Side-chain changes in a minibinder against a galectin

A phenylalanine at the very end of the target chain marks this site, lying beside a strip of hydrophobic β-strand residues bordered by charged ones. The target was a mammalian galectin, possibly a single domain of the protein, and the binder was a helical minibinder of 85 residues. All structures and binding effects described here were computed, and none was measured.

Target sequence: MEGSTEVQPRVPLPEGIRVGNVMRIRGVVPGNAHHFSINLVCKEEQDGEVALHFNPRLEESIVVFNTMQEGRWKREEHVKGMPFQRGQPFDVLIITTEDGFKAVVGDSEYYHFRHRIPPANVRLLETQGDVQVELMKVF

Starting binder sequence: EKLDEGDEEIFEWFFKNVLGAFSKKSLEKFFKLFENGGTITLEDFIELYKEQMGLEDIEDDDYEDFYEVMERLHKLFQKELRKFQ

Predicted structure:
């Protein structure tokens, strides 16, 4: 089964993000999904920078959190529990705290990813991979 | 029109300590500051959030989505607060 190549929604964040900002991503995991990601991107070029890579890998039943710095992925944090299911809707909040990003899936806190890159450097909220986004906003 | 000075201190503490760490210790400090009223209403929570984040104008198209986010955050806050009661 091939993954999706469709263009995913993008939310520009020209002033970055700060403590208290909440990103909401509501969508559906397709029935044939392999993996997808929700990303807080600072720079997209070859020397790219990603402050948060939130990457459910359904085919491996793991969720990976990471950053990208100078175009290179860094240390993966593998998280216990898979809160996403093929064919099902989801509603995620990513809460920017002083210490990190709190991922809330549905009504439950899922993981707290400590900051490695200042949130103020973030310029873009995007998704990639096997996900159908219904709503993506920042408050 | 201005929120009570006590309410602003508790909400600022919430943003620094409770949003940053939903830990028993952080909430315990918050609960002690809030002990004589116990809670903050959803409406007051929304006003404090808007003031803190500078969200003066929310477009009509975004308001329902914003309100749902506020309800979820408020529910998370109250859920954590109940753990100390």
């Amino acid at each position: 089964m091939e993954g999706s190549t469709e263009v995913q929604p993008r939310v520009p964040l020209p002033e970055g993000i700060r403590v208290g900002n909440v990103m909401r991503i509501r969508g559906v995991v397709p029935g044939n999904a392999h993996h997808f990601s929700i990303n807080l991107v600072c720079k997209e070029e070859q020397d790219g920078e990603v402050a948060l890579h939130f990457n459910p890998r359904l085919e491996e039943s793991i969720v990976v959190f990471n950053t990208m710095q100078e175009g290179r992925w860094k240390r993966e944090e593998h998280v216990k529990g898979m809160p996403f299911q093929r064919g099902q809707p989801f509603d995620v909040l990513i809460i920017t705290t002083e210490d990190g990003f709190k991922a809330v899936v549905g009504d439950s806190e899922y993981y707290h990813f400590r900051h490695r890159i200042p949130p103020a450097n973030v310029r873009l909220l995007e998704t990639q991979g096997d996900v159908q986004v219904e709503l993506m906003k920042v408050f | 029109e201005k929120l009570d000075e006590g309410d602003e201190e508790i909400f600022e503490w919430f943003f620094k300590n409770v949003l940053g760490a939903f830990s028993k210790k952080s909430l315990e400090k918050f609960f002690k500051l809030f002990e004589n009223g116990g809670t903050i209403t959803l409406e007051d929570f929304i006003e404090l959030y808007k003031e803190q984040m500078g969200l003066e104008d929310i477009e009509d198209d975004d308001y329902e989505d914003f309100y749902e986010v506020m309800e979820r955050l408020h529910k998370l806050f109250q859920k954590e607060l109940r753990k100390f009661q």

In the starting model, the binder's fourth helix ran across the target's Val22, Leu93, Ile95, Val104 and Phe139, with salt bridges to Arg24, Asp91 and Lys137. Its third helix met the target from Arg18 to Asn21, and binder Tyr49 hydrogen-bonded to the backbone of target Gly20 and Phe139. Each step changed binder residues in the parent, meaning the best design up to that point.

Step 1. A21V/L76A changed a loop alanine with no steady target contact and a fourth-helix leucine that rested on target Val104. The pair came out behind in the prediction and was dropped. Val21 reached target Gly20, but Ala76 lost its hold on the target. The missing hydrophobic contact was a plausible cause, although the two changes were not separated.

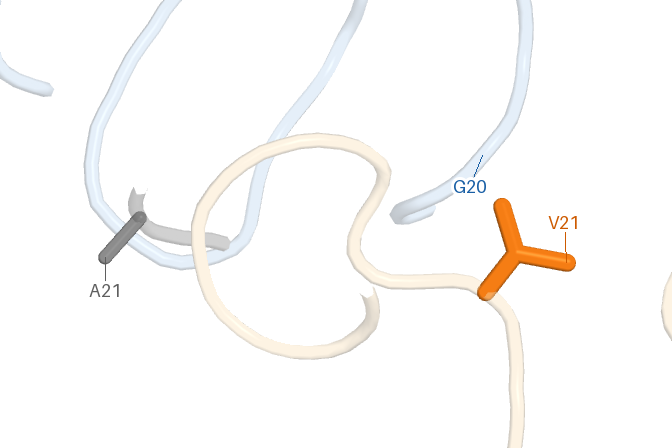
A21V near target Gly20, with the old binder overlaid on the new pose; in the close-ups the old side chain is gray, the new one orange and target residues blue. In every panel, a dashed line is a polar contact in that particular model; only those that persist from model to model count as bonds in the text.

Step 2. F22I/D65M replaced a loop phenylalanine with no lasting target contact and a fourth-helix aspartate that formed salt bridges with target Arg24 and Lys137 and lay against Leu135. The result was a poorer predicted binder. Ile22 stayed off the target, while Met65 touched Leu135, Lys137 and Phe139 but could form neither salt bridge. Losing the acid between two basic residues may have outweighed the packing, though F22I could also have contributed.

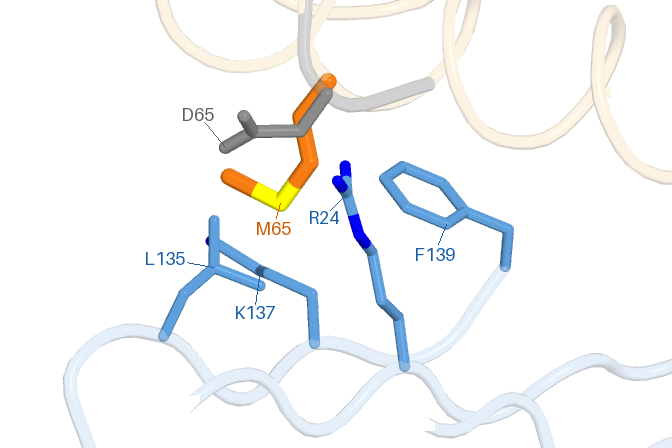
D65M with target Arg24, Leu135, Lys137 and Phe139.

Step 3. F66R exchanged a fourth-helix ring that lay against target Phe139. It underperformed in silico. Arg66 still touched Phe139, but binder Tyr49 lost its hydrogen bond to that residue's backbone, and binder Asp65 no longer packed against target Lys137. An aromatic partner probably seated this corner better than a flexible cation close to Lys137.

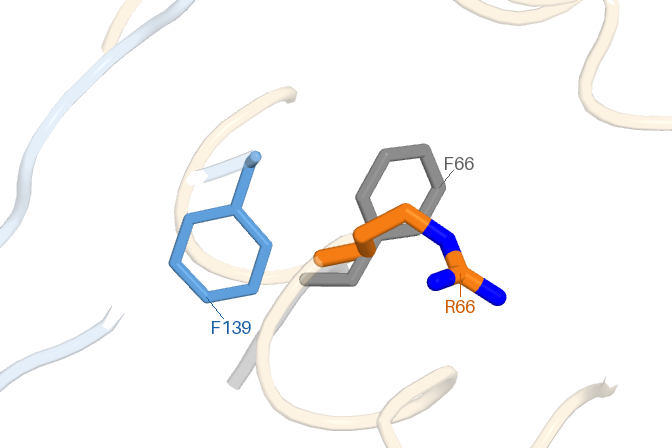
F66R beside target Phe139.

Step 4. F22L altered only the loop phenylalanine, which had no steady contact with the target. The change was predicted to be neutral, and the parent stayed. Leu22 made no contact either. This tolerance pointed toward D65M as the cost in step 2, without settling it, since isoleucine and leucine differ in shape.

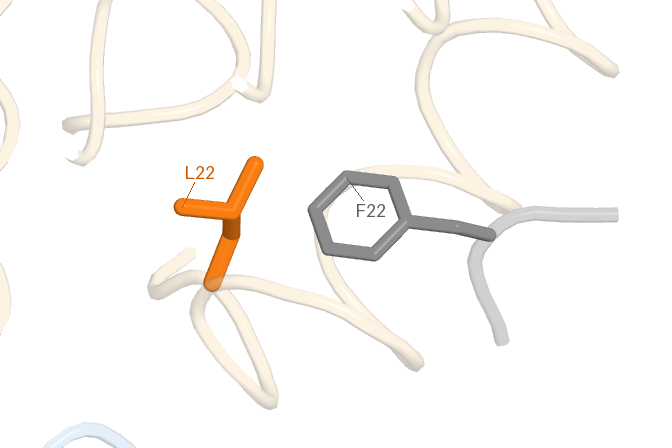
F22L, with the old binder overlaid on the new pose and no target residue near enough to draw.

Step 5. W13K replaced a first-helix tryptophan that lay outside the interface. It came out ahead in the prediction, and this design became the parent. Lys13 also lacked a steady target contact, so the contacts did not explain the gain. An effect on the binder's own fold or surface was possible.

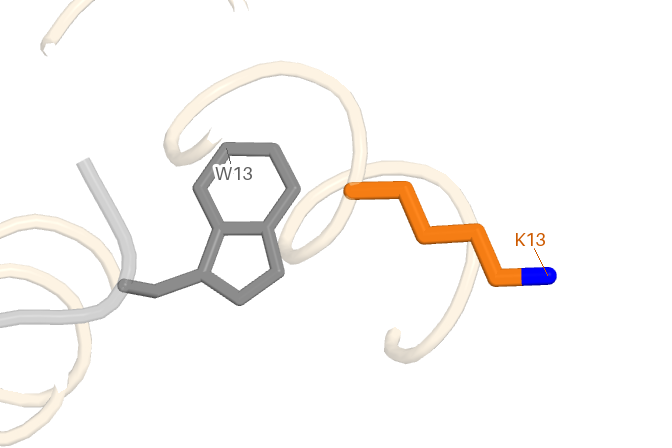
W13K, with the old binder overlaid on the new pose and no target residue within drawing range.

Step 6. R72E reversed a charge in the fourth helix. Arg72 had formed a salt bridge with target Asp91, hydrogen-bonded to the backbone of Asp91 and Gly106, and lain against Leu93, though it also sat near the like-charged Arg24. The reversal was predicted to be strongly deleterious. Glu72 kept only the Leu93 contact, and binder Tyr49 lost its packing on target Gly20 and Phe139. Glutamate cannot donate hydrogen bonds to backbone carbonyls and would repel Asp91, which likely mattered more than any relief near Arg24.

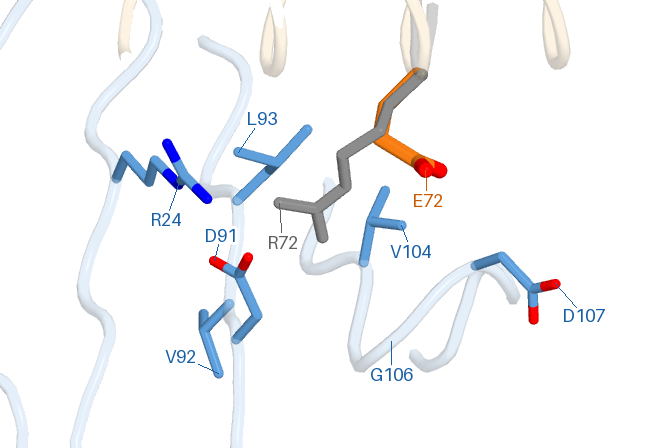
R72E with target Arg24, Asp91, Leu93 and Gly106.

Step 7. M53R/D65W changed two helices at once. Met53, in the third, had lain against target Arg18, Gly20 and Asn21, with a backbone hydrogen bond to Arg18; Asp65 had bridged target Arg24 and Lys137. The design fell far behind in the prediction. Its placement on the target was too uncertain for new contacts to be read. A positive charge near Arg18 and the loss of two salt bridges were both possible causes.

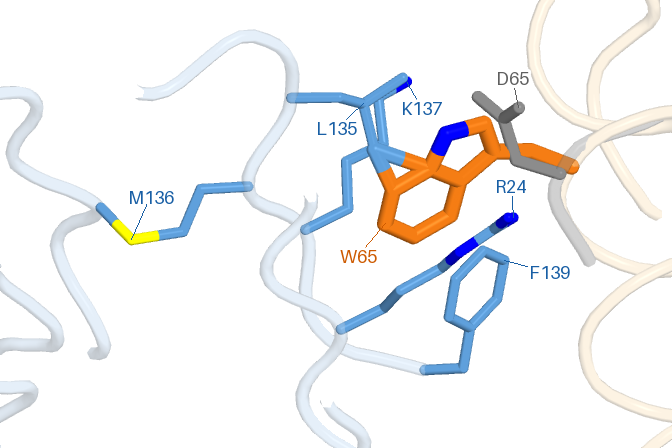
D65W with target Arg24, Leu135, Lys137 and Phe139.

Step 8. K2S/A21P changed two loop residues: Lys2 had no steady target contact, and Ala21 only grazed target Val19, Gly20, Ile95 and Thr96. The design performed about as well as the parent in silico and was not kept. Ser2 remained free, while Pro21 settled against target Gly20 and Ile95. The added contact at this edge brought no evident benefit to the pair.

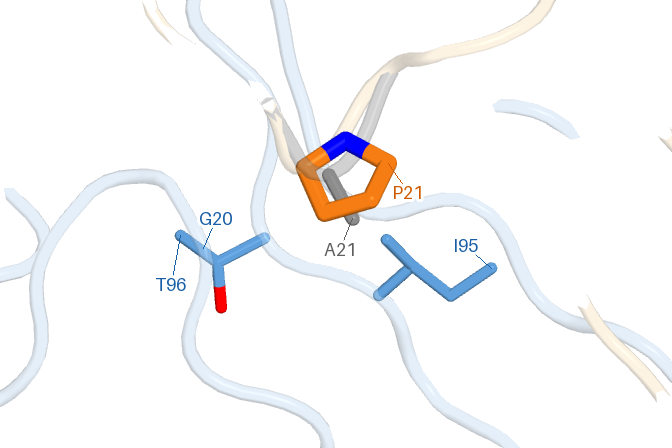
A21P with target Gly20, Ile95 and Thr96.

Step 9. K24Q/E68M removed two charges. Lys24, in the second helix, had brushed target Glu98, and Glu68, in the fourth, had formed a salt bridge with target Arg24. Together the changes were predicted to be deleterious. Gln24 had no steady contact, Met68 merely skimmed Arg24, and binder Tyr49 lost its packing on target Phe139. The broken salt bridge seemed the likelier cause, but neither change was tested alone.

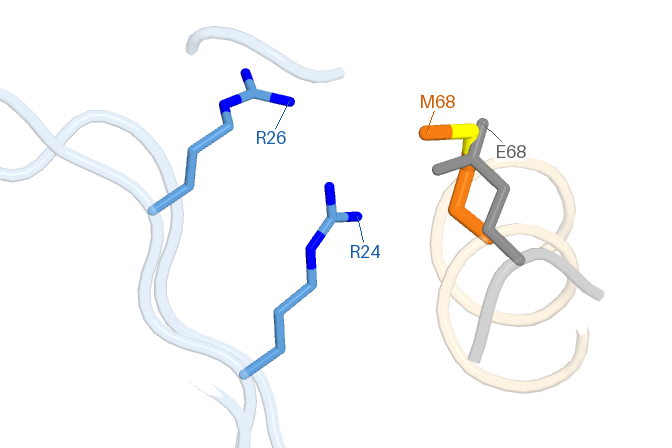
E68M with target Arg24 and Arg26.

Step 10. D62W replaced a fourth-helix aspartate that formed a salt bridge with target Lys137. It came out level in the prediction, so Asp62 was retained. Trp62 lay against target Phe139 instead. Aromatic packing may have offset the lost ion pair, or that pair may have mattered little with binder Asp65 also serving Lys137.

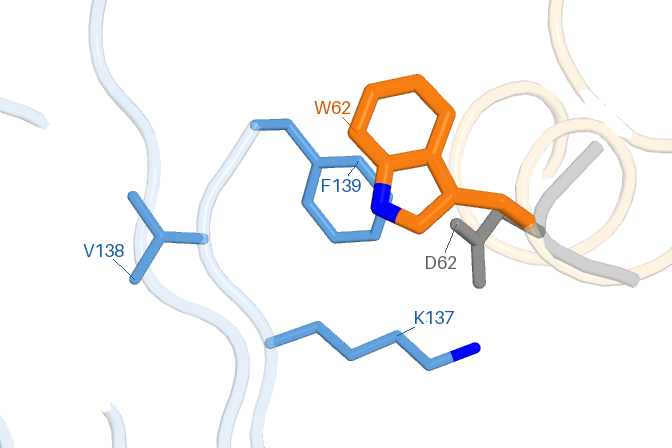
D62W with target Lys137, Val138 and Phe139.

Step 11. L76M changed the leucine resting on target Val104. The prediction showed essentially no difference, and the parent stood. Met76 kept that contact and also reached target Asp107. A flexible, nonpolar side chain of similar size apparently did the same job.

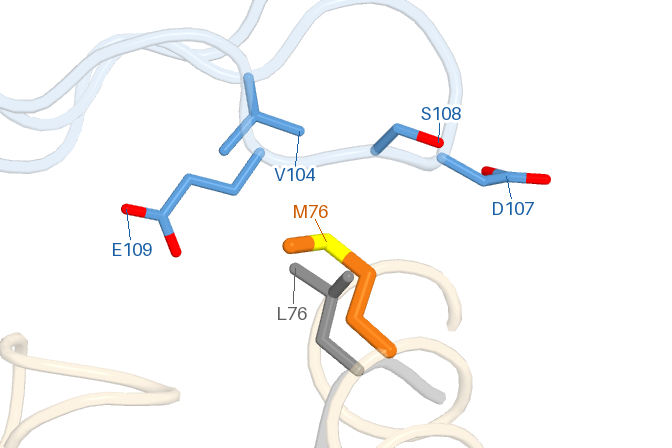
L76M with target Val104, Asp107 and Glu109.

Step 12. L76Y put a phenol ring in place of the same leucine over target Val104. This made a much poorer predicted binder. Tyr76 left Val104, lay against target Ile95, and hydrogen-bonded to Lys102 and Glu109. Binder Leu73 gained contact with target Val22, while binder Tyr49 lost its packing on target Gly20 and Phe139. Accommodating the ring may have shifted the binder at a cost the new hydrogen bonds could not repay.

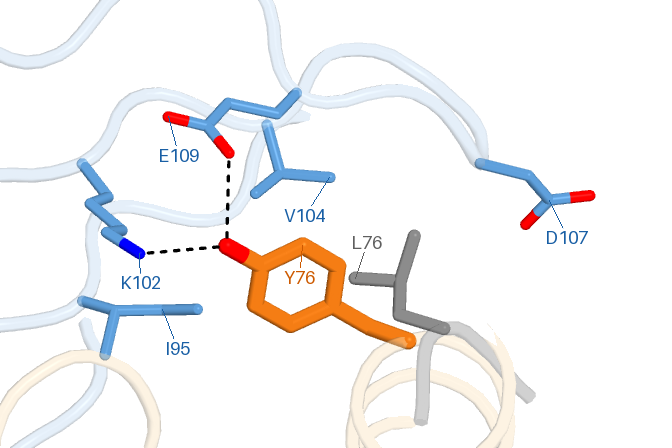
L76Y with target Ile95, Lys102, Val104 and Glu109.

Step 13. L76F gave the leucine's place over target Val104 to a ring without a hydroxyl. The design underperformed the parent in silico. Phe76 touched Val104 and Asp107, as methionine had, but packing was lost between binder Tyr49 and target Gly20, and between binder Asp65 and target Phe139. Rigid bulk here seemed to disturb distant contacts, with tyrosine's hydroxyl perhaps adding to the penalty.

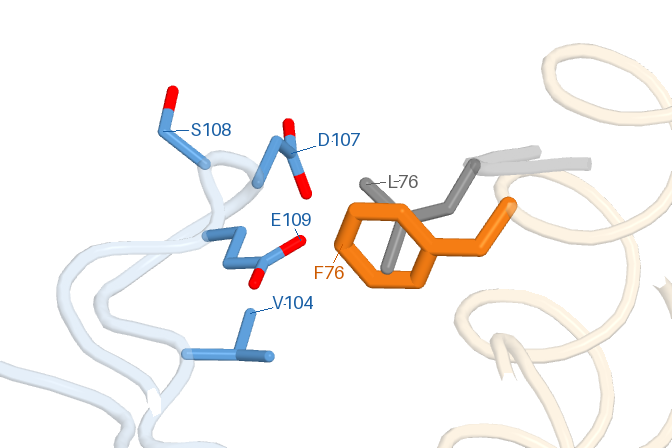
L76F with target Val104, Asp107 and Glu109.

Step 14. M53T/K79A shortened the methionine lying against target Arg18, Gly20 and Asn21, along with a fourth-helix lysine that just reached target Asp107. The pair came out behind in the prediction. Thr53 kept the backbone hydrogen bond to Arg18 but packed only against Gly20, and Ala79 had no steady contact. Threonine was probably too short to cover this patch, although K79A may have shared the cost.

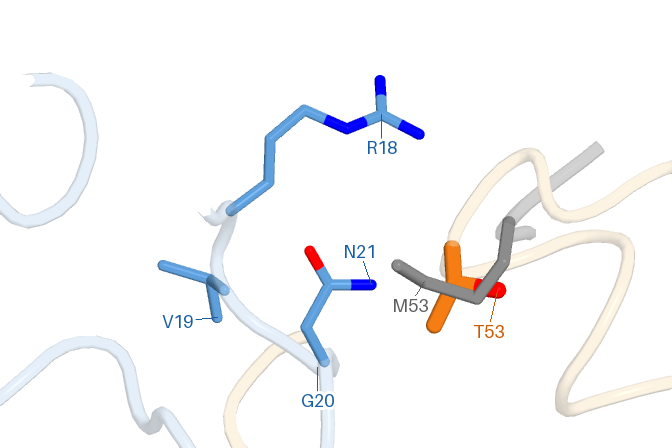
M53T with target Arg18, Val19, Gly20 and Asn21.

Step 15. L73S replaced a fourth-helix leucine seated on target Ile95. It was predicted to be deleterious. Ser73 only grazed target Leu93 and Ile95, and binder Tyr49 lost its packing on target Phe139. A small polar side chain likely left the hydrophobic strip poorly covered.

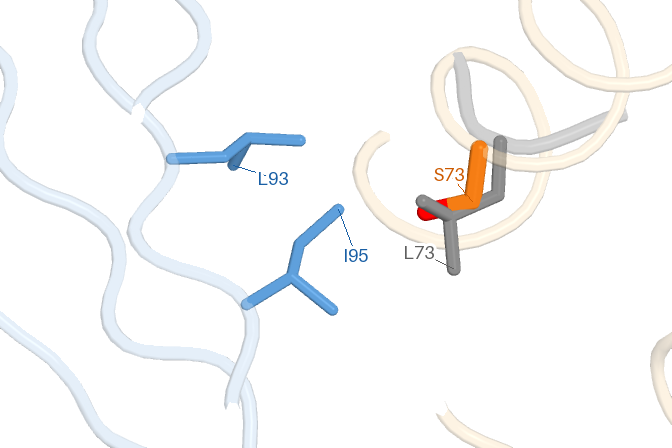
L73S with target Leu93 and Ile95.

Step 16. I10E/G20W changed a first-helix isoleucine with no steady target contact and the binder's loop Gly20, which lightly touched target Val19, Ile95, Thr96, Thr97 and Lys102. The design outperformed the parent in silico and replaced it, carrying W13K along. Glu10 stayed off the target, while Trp20 lay against target Ile95, Lys102 and Glu109. Its broad ring plausibly covered the isoleucine and the aliphatic parts of the two charged residues. I10E could also have helped, as step 5 had shown a predicted gain without contact.

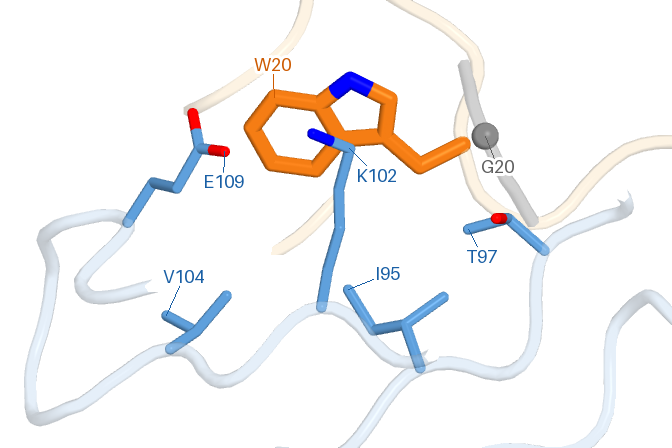
G20W with target Ile95, Lys102, Val104 and Glu109.

Step 17. M53P substituted the third-helix methionine that spanned target Arg18, Gly20 and Asn21. The variant was a poorer predicted binder than the new parent. Pro53 retained only a slight touch on Arg18, without the backbone hydrogen bond, and binder Asp61 lost its backbone hydrogen bond to target Lys137. Proline lacked methionine's reach and may have distorted the helix.

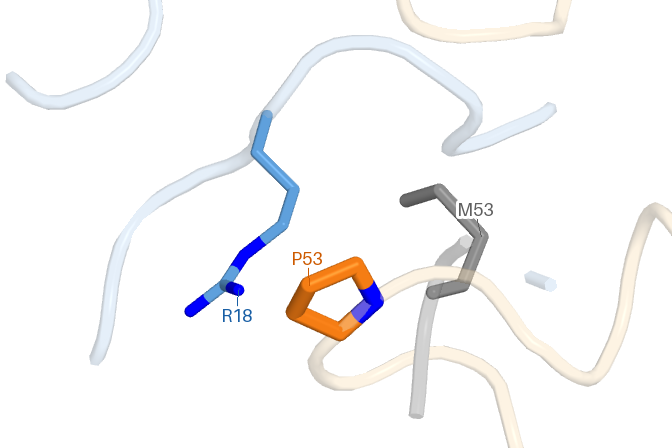
M53P near target Arg18, with the old binder overlaid on the new pose.

Step 18. M53Y placed an aromatic ring where methionine met those same three target residues. In silico, it underperformed by a wide margin. Tyr53 lay against target Val19 and Gly20, giving up Arg18 and Asn21, and the bond from binder Asp61 to target Lys137 was again lost. The rigid ring apparently could not follow methionine's path across the surface.

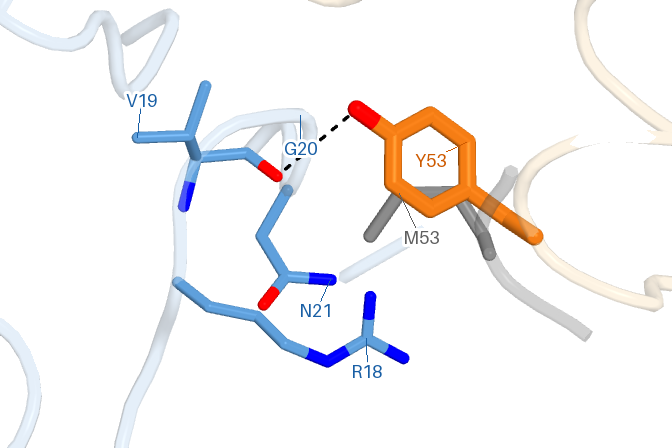
M53Y with target Arg18, Val19, Gly20 and Asn21.

Step 19. M53I offered a branched hydrophobic side chain in place of methionine at target Arg18, Gly20 and Asn21. It came out behind in the prediction, leaving the parent unchanged. Like threonine, Ile53 preserved the backbone hydrogen bond but packed only against Gly20. Hydrophobicity alone seemed insufficient without a long, flexible chain.

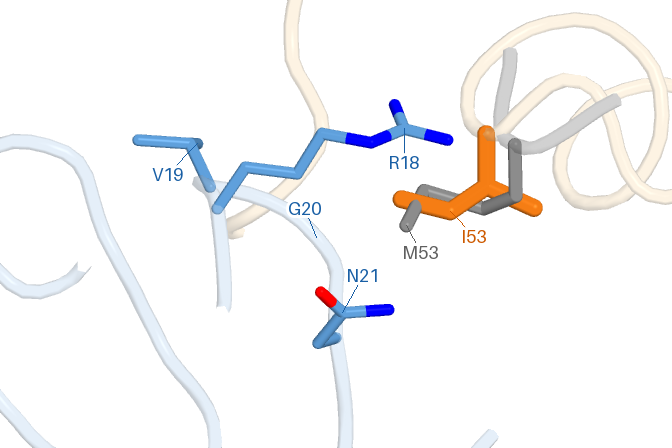
M53I with target Arg18, Val19, Gly20 and Asn21.

The best design was that of step 16, carrying I10E/W13K/G20W. It was a better predicted binder than the start, and its interface was modelled with confidence.

Final binder sequence: EKLDEGDEEEFEKFFKNVLWAFSKKSLEKFFKLFENGGTITLEDFIELYKEQMGLEDIEDDDYEDFYEVMERLHKLFQKELRKFQ

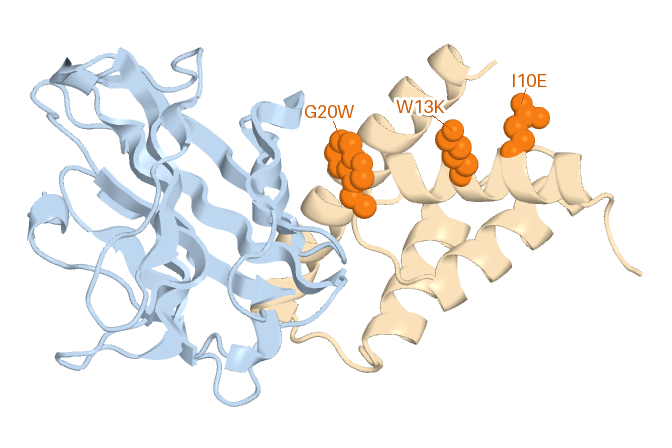
The final complex, with the target pale blue, the binder pale orange and the side chains that differ from the start as orange spheres.

For this target, the predictions favored a hydrophobic helical face with matching charges around it. On the binder, that meant Phe66 against target Phe139, Leu73 on Ile95, and leucine or methionine at position 76 on Val104. Binder Met53, long and unbranched, best covered target Arg18, Gly20 and Asn21. Binder Val69 and Tyr49 were never varied, but Val69 sat centrally on the strip, and Tyr49 lost contacts in several poorer predicted binders.

Among the charges, the clearest predicted preference was for binder Arg72 at target Asp91 and the neighboring backbone. Acids at binder positions 65 and 68, facing target Arg24 and, for 65, Lys137, also appeared favored, though only paired changes tested them; position 62 tolerated tryptophan. Binder Lys13 was favored away from the interface, and Trp20 over target Ile95, Lys102 and Glu109 was favored in combination with Glu10. The predictions argued against an acid at binder position 72, arginine at 66, serine at 73, aromatic rings at 53 or 76, and proline or β-branched residues at 53.